User: The target is the BRCT domain of bovine PAX-interacting protein 1.

Target sequence: ESCQIFFGITACLSQVSPEDRSALWAMLTFHGGGCQLNLNRKCTHLVVPEPKGEKYECALRRASIKIVTPDWVLDCISEKTRKDEALYHP

Starting nanobody: EVQLVESGGGLVQPGRSLTLSCAASGFTVSRSLMGWYRQAPGKQRELVALIFRKATSYADSVKGRFTISRDNAKNSIYLQMNSLRPEDTALYYCAKVSDDPDYVYFGEGAYWGQGTQVTVSS

Structure prediction before any mutation:
Amino acid sequence: ESCQIFFGITACLSQVSPEDRSALWAMLTFHGGGCQLNLNRKCTHLVVPEPKGEKYECALRRASIKIVTPDWVLDCISEKTRKDEALYHP
Amino acid sequence: EVQLVESGGGLVQPGRSLTLSCAASGFTVSRSLMGWYRQAPGKQRELVALIFRKATSYADSVKGRFTISRDNAKNSIYLQMNSLRPEDTALYYCAKVSDDPDYVYFGEGAYWGQGTQVTVSS
């Protein structure tokens, strides 16, 4: 139960190094989230370090997708609570 | 070459504490997803704790009792184990965790140390 911080989310990771992608993926899934590389209608979140690129621009046009930097994932885990995504927009 | 050397295990009575250490070489722990796993006889290896940058995570069975930490200068990670119980008896492994998220929970595909035995007997 305490490991369910990301329950209900499906995160698309974009523009992260292969090593960081692997670690973020593991941490998201360990805490109850879904994770994938493709941005599609299953996604609730785009995790992207910079405000650019095709996936970023696509996500901007979709109110259903929240856009956050990788720090959102790390801070949610560190603080053991789901942080406001608006504070983590790239 | 990736190497991980665990130490600090031993025989302790229930309720006591131990600190496990893991010295890493061939990679930088501060930039890696690292973990402690354990395997009791006849059981599958299970994840105990993870550390990546500022984030730490724990299995429910150890939460509140175990603390993972990292010393970047020594390229090492540690597991402080308090309030030990007989069910904590296991071979404890330090790991550089796999790139495949499907393998994180059981540690398949990770780089492993040889393990250090912790025995908690009542």
């Amino acid at each position: 139960e305490s490991c369910q911080i990301f329950f209900g989310i499906t995160a698309c990771l974009s523009q992260v190094s292969p090593e960081d992608r692997s670690a973020l993926w593991a941490m998201l899934t360990f805490h109850g989230g879904g994770c994938q590389l493709n941005l599609n209608r299953k996604c609730t979140h785009l995790v992207v370090p910079e405000p650019k690129g095709e996936k970023y621009e696509c996500a901007l046009r979709r109110a259903s997708i929240k856009i956050v930097t990788p720090d959102w994932v790390l801070d949610c885990i560190s603080e053991k609570t789901r942080k406001d995504e608006a504070l983590y927009h790239p | 070459e990736v190497q991980l050397v665990e130490s600090g295990g031993g025989l302790v009575q229930p309720g006591r504490s131990l600190t496990l250490s893991c010295a890493a070489s061939g990679f930088t722990v501060s930039r890696s997803l690292m973990g402690w796993y354990r395997q009791a006889p006849g059981k599958q290896r299970e994840l105990v704790a993870l550390i990546f940058r500022k984030a730490t995570s724990y299995a429910d069975s150890v939460k509140g009792r175990f603390t993972i930490s990292r010393d970047n200068a020594k390229n090492s990670i540690y597991l402080q184990m308090n309030s030990l119980r007989p069910e904590d008896t296991a071979l404890y492994y330090c790991a550089k965790v796999s790139d495949d998220p499907d393998y994180v929970y059981f540690g398949e595909g990770a780089y492993w140390g040889q393990g250090t035995q912790v025995t908690v007997s009542s």

Reply: Every structure and outcome here is a computational prediction, untested by experiment.

User: Numbering each chain sequentially, what does S57G do in the nanobody's CDR2?

Reply: S57 rests against target F30 and hydrogen-bonds to H31. The mutant is predicted to bind more tightly and becomes the running best. Glycine only grazes those residues, but the binder's T56 backbone now bonds to target H31, and A55 meets target M27, while a few other contacts go. Removing the side chain may let the loop settle against the helix.

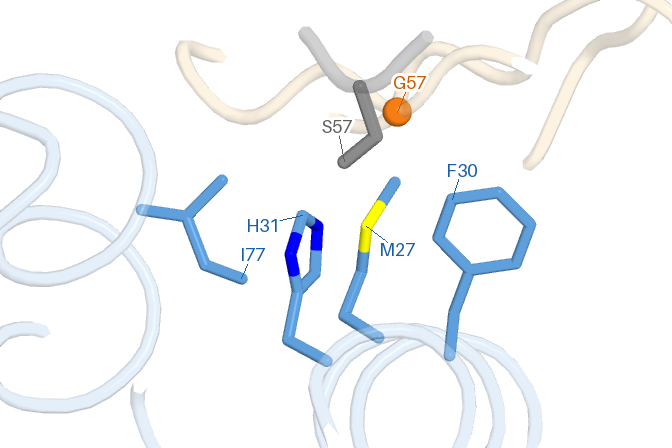
S57G, with the old side chain gray, the new residue orange, and target M27, F30, H31 and I77 blue. Each close-up shows one of several predicted models, with close polar atoms joined by dashes; the description keeps to bonds found in a majority of the models.

User: What about D100R in CDR3?

Reply: D100 only brushes target S22. Predicted affinity rises, and the mutation is kept. Arginine touches S22 just as lightly, so the contacts don't explain the gain.

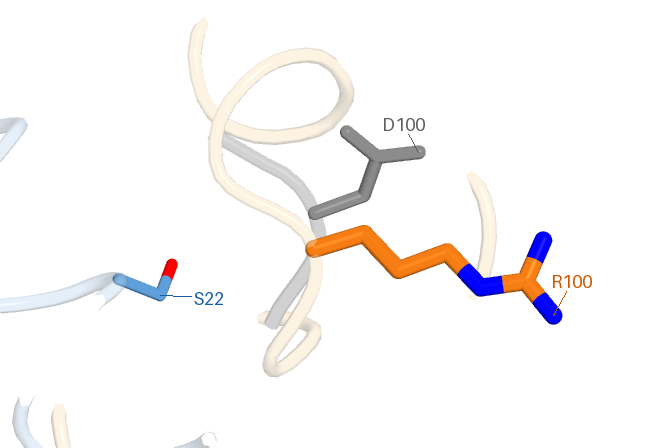
D100R beside target S22.

User: And A55F in CDR2?

Reply: A55 nestles against target M27 and I77. This mutant scores far below the running best and is dropped. It has no reliable bound position, probably because a ring cannot fit where the methyl group sits.

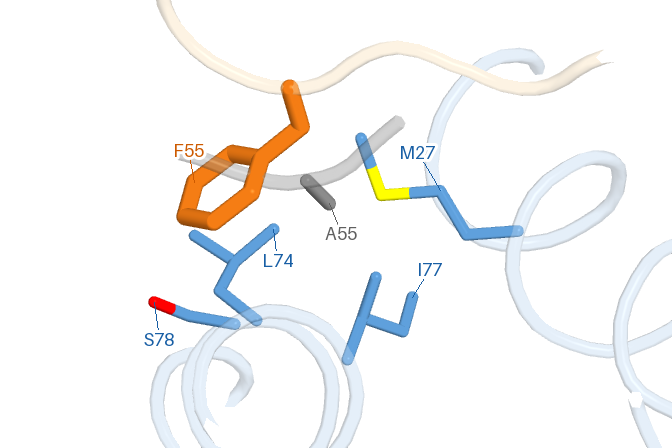
A55F with target M27, L74, I77 and S78.

User: How does F52I, in the same loop, fare?

Reply: F52 lies against target D20, A23 and L74. Predicted affinity falls sharply, so phenylalanine stays. No convincing complex emerges, suggesting that the shorter, branched isoleucine cannot span these helices as the ring does.

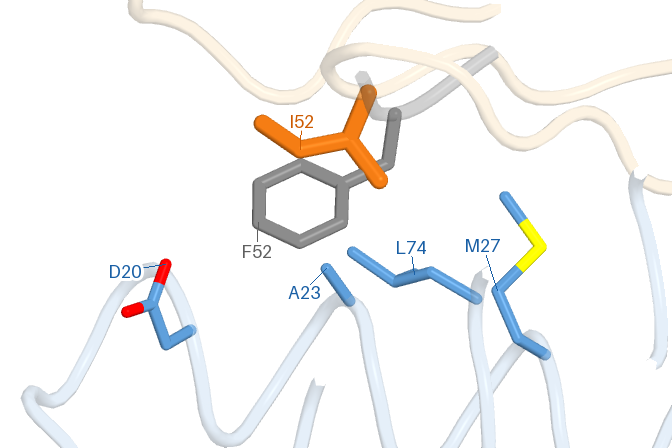
F52I among target D20, A23, M27 and L74.

User: What if K54R in CDR2 is paired with Y105G in CDR3?

Reply: K54 touches target L74 and S78 and forms a salt bridge with D75, while Y105 has no stable contact at this stage. The mutant is a better predicted binder, and both mutations carry forward. R54 keeps those contacts and adds a salt bridge to target D71, binder F52 gains target L24, and G105 stays unengaged. Arginine's broad charged tip plausibly suits the two aspartates, though neither mutation is tested alone.

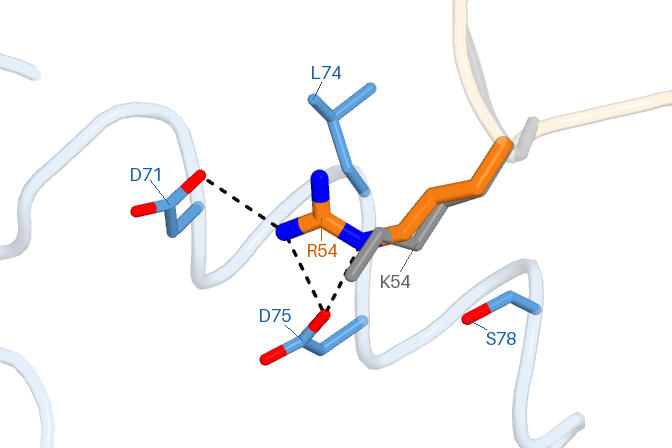
K54R with target D71, L74, D75 and S78.

User: And R53Q with K96Y?

Reply: R53 in CDR2 leans on target L74, and K96 in CDR3 forms a salt bridge with target E19. The pair is predicted to be very harmful and is discarded. The nanobody cannot be placed reliably. Losing two positive charges near an acidic surface may be why, but their shares cannot be separated.

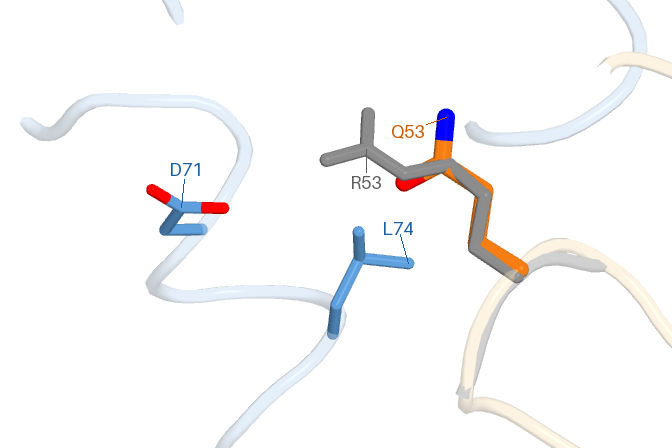
R53Q, overlaid on the earlier design's pose, with target D71 and L74.

User: What does V97G do in CDR3?

Reply: V97 has no lasting contact with the target. The mutant scores above the running best and replaces it. Glycine makes no contact either, but binder L50 now meets target M27 and D99 meets target E19, while P101 leaves target W25. The effect is presumably indirect, through a more flexible loop.

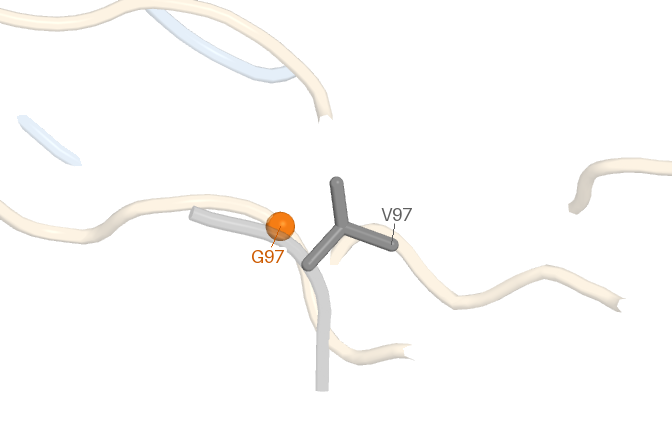
V97G, with no target residue close enough to draw.

User: What about restoring tyrosine with G105Y?

Reply: G105 now hydrogen-bonds through its backbone to target S22. Predicted affinity is about the same, and glycine stays. Tyrosine lies on target W25 and A26, but binder positions 98, 104 and 105 all lose S22, so new packing may simply offset lost contacts.

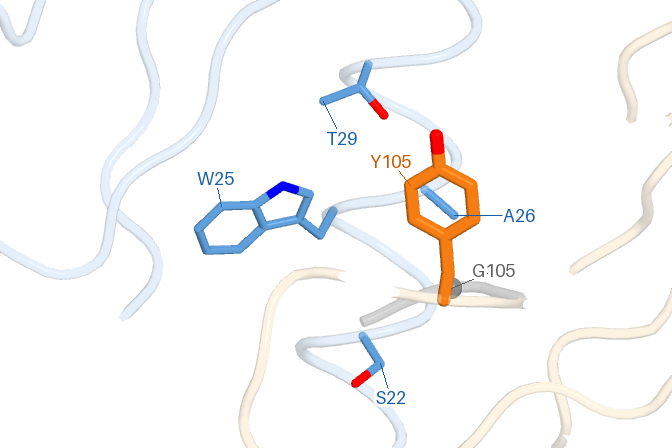
G105Y with target S22, W25, A26 and T29.

User: How do L50F and Y58H do together in CDR2?

Reply: L50 sits against target M27 and F30, while Y58 skims target S2 and F30. The mutant is predicted to bind more weakly and is set aside. F50 adds target H31, but H58 has no steady partner, and binder F52 and A55 lose target L24 and M27, respectively. Crowding by F50 or the loss of Y58 could be responsible.

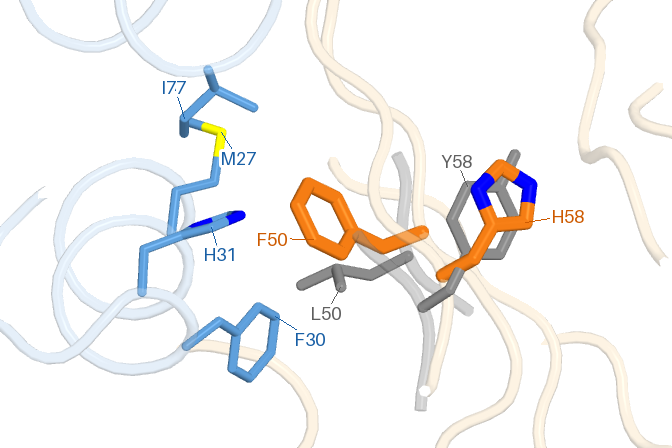
L50F and Y58H with target M27, F30, H31 and I77.

User: And T56D in CDR2?

Reply: T56 hydrogen-bonds to target H31 through its backbone. The mutation is predicted to be harmless, but brings no gain and is not kept. Aspartate makes the same bond, which probably depends little on the side chain.

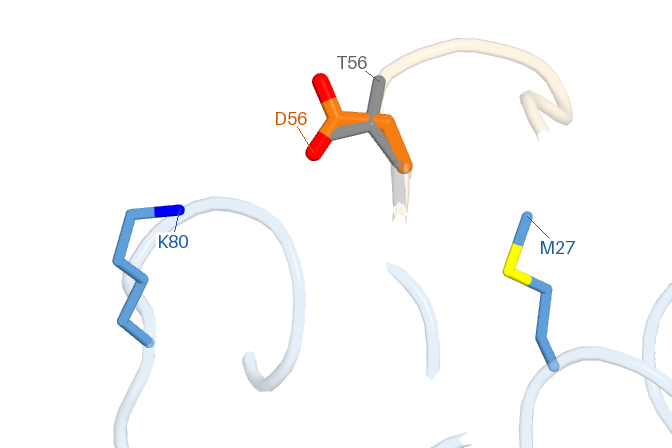
T56D with target M27 and K80.

User: What does L50Y do alone?

Reply: L50 contacts target M27 and F30. The mutant scores about level with the running best, so leucine remains. Tyrosine keeps both contacts and hydrogen-bonds to target H31, perhaps compensating as binder F52 and A55 again lose L24 and M27. Those losses therefore need not explain the L50F and Y58H result.

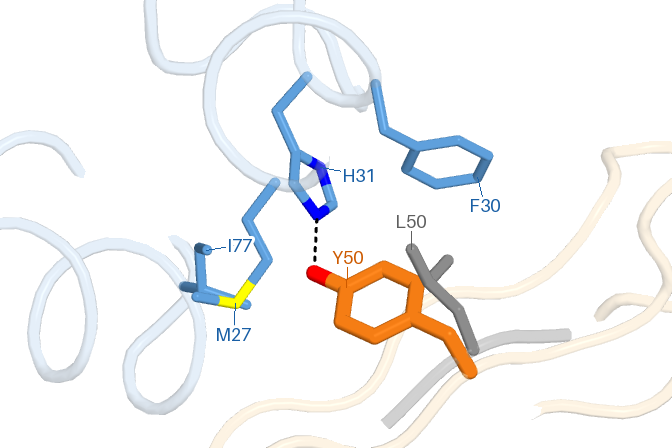
L50Y with target M27, F30, H31 and I77.

User: What about D99S in CDR3?

Reply: D99 touches target E19, bringing two negative charges close. Predicted affinity hardly moves, and D99 stays. Serine keeps the contact without the like charge, suggesting that any repulsion costs little.

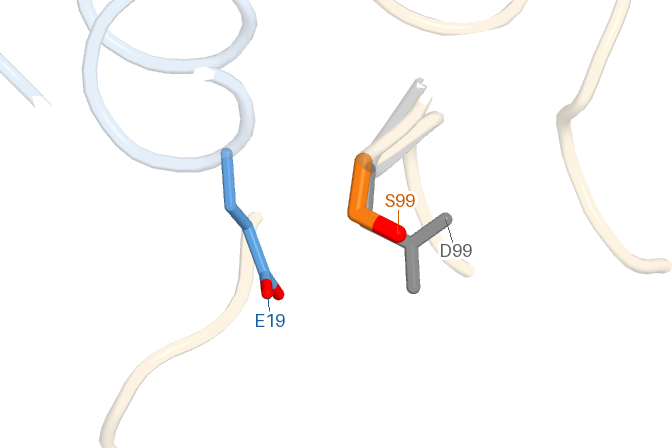
D99S beside target E19.

User: And L33T in CDR1 with A55L in CDR2?

Reply: L33 rests on target A23 and A26, and A55 on target M27 and I77. This is a far poorer predicted binder and is rejected. No dependable binding arrangement appears. Crowding at position 55 would agree with A55F, but the smaller, more polar T33 may also contribute.

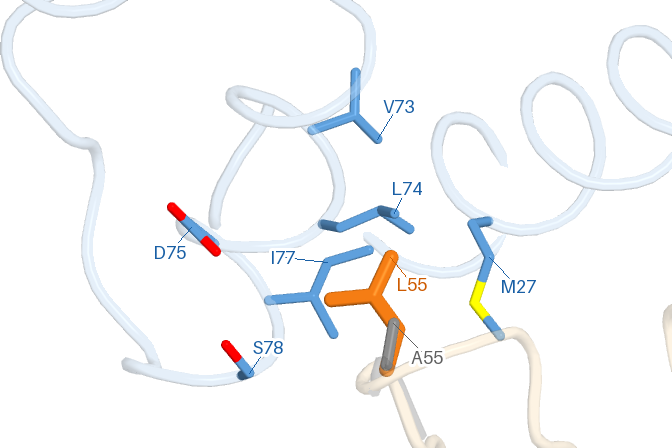
A55L, overlaid on the earlier design's pose, with target residues including M27, L74 and I77.

User: What happens when L50Y is combined with R54E?

Reply: L50 meets target M27 and F30, while R54 pairs with target D71 and D75 and touches L74 and S78. Predicted affinity falls, and the running best stands. Y50 behaves as before, but E54 loses both salt bridges and puts a negative charge beside target D75. Since L50Y alone is neutral, the charge reversal is the likely cause.

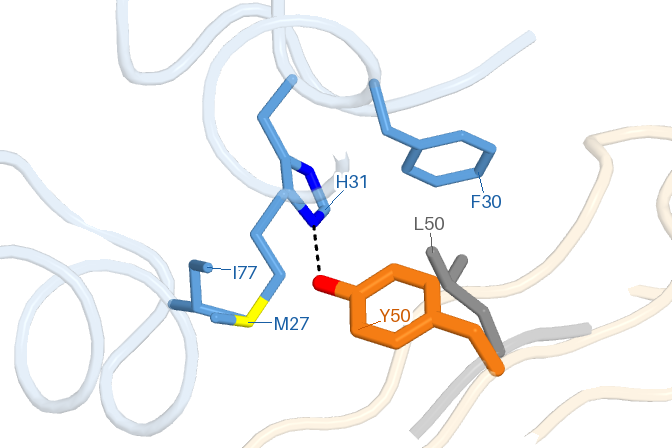
L50Y in the double mutant, with target M27, F30, H31 and I77.

User: How about S98T in CDR3?

Reply: The S98 backbone hydrogen-bonds to target S22. The mutant is predicted to bind about as tightly and is not adopted. The bond persists, and the extra methyl group seems easily accommodated.

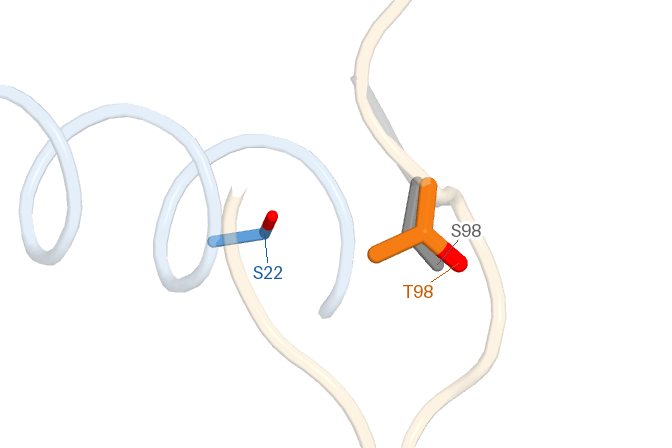
S98T beside target S22.

User: And L50K?

Reply: L50 covers the hydrophobic target residues M27 and F30. The mutant is predicted to bind far more weakly, so leucine is retained. No trustworthy complex is found. As the larger tyrosine is tolerated, burying a charge is a likelier problem than size.

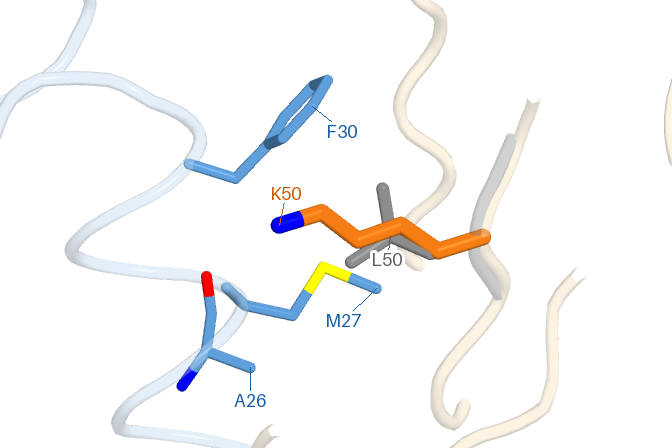
L50K, overlaid on the earlier design's pose, with target A26, M27 and F30.

User: Which design is best overall?

Reply: The one carrying K54R, S57G, V97G, D100R and Y105G, a far better predicted binder than the start.

Its sequence: EVQLVESGGGLVQPGRSLTLSCAASGFTVSRSLMGWYRQAPGKQRELVALIFRRATGYADSVKGRFTISRDNAKNSIYLQMNSLRPEDTALYYCAKGSDRPDYVGFGEGAYWGQGTQVTVSS

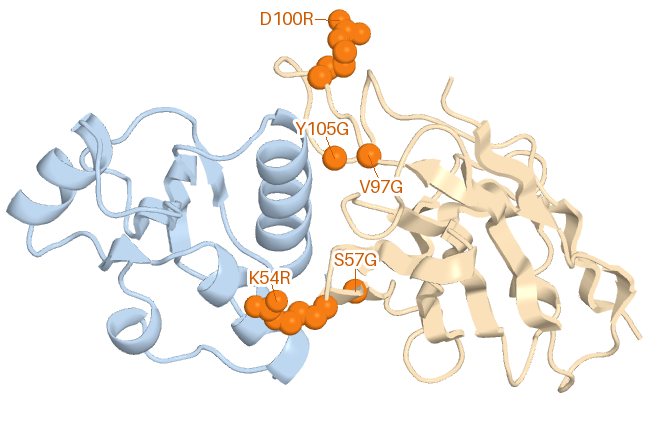
The final complex, with the target pale blue, the binder pale orange and side chains that differ from the start as orange spheres.

User: What does this target want from a binder?

Reply: The predictions favor hydrophobic packing on its helices, mainly from CDR2. That means aromatic F52 against target A23, L24, M27 and L74, small A55 against target M27 and I77, and leucine or tyrosine at 50 over target M27 and F30. Binder L33 and L47 extend this patch.

Around it they favor positive charges, with R54 facing target D71 and D75, R53 facing target D20, and K96 facing target E19. Glycine is preferred at binder positions 57 and 97, possibly helping the loops make backbone hydrogen bonds to target H31 and S22.

They argue against bulk at binder position 55, isoleucine at 52, lysine at 50, a negative charge at 54, and replacing R53 and K96 together with uncharged residues.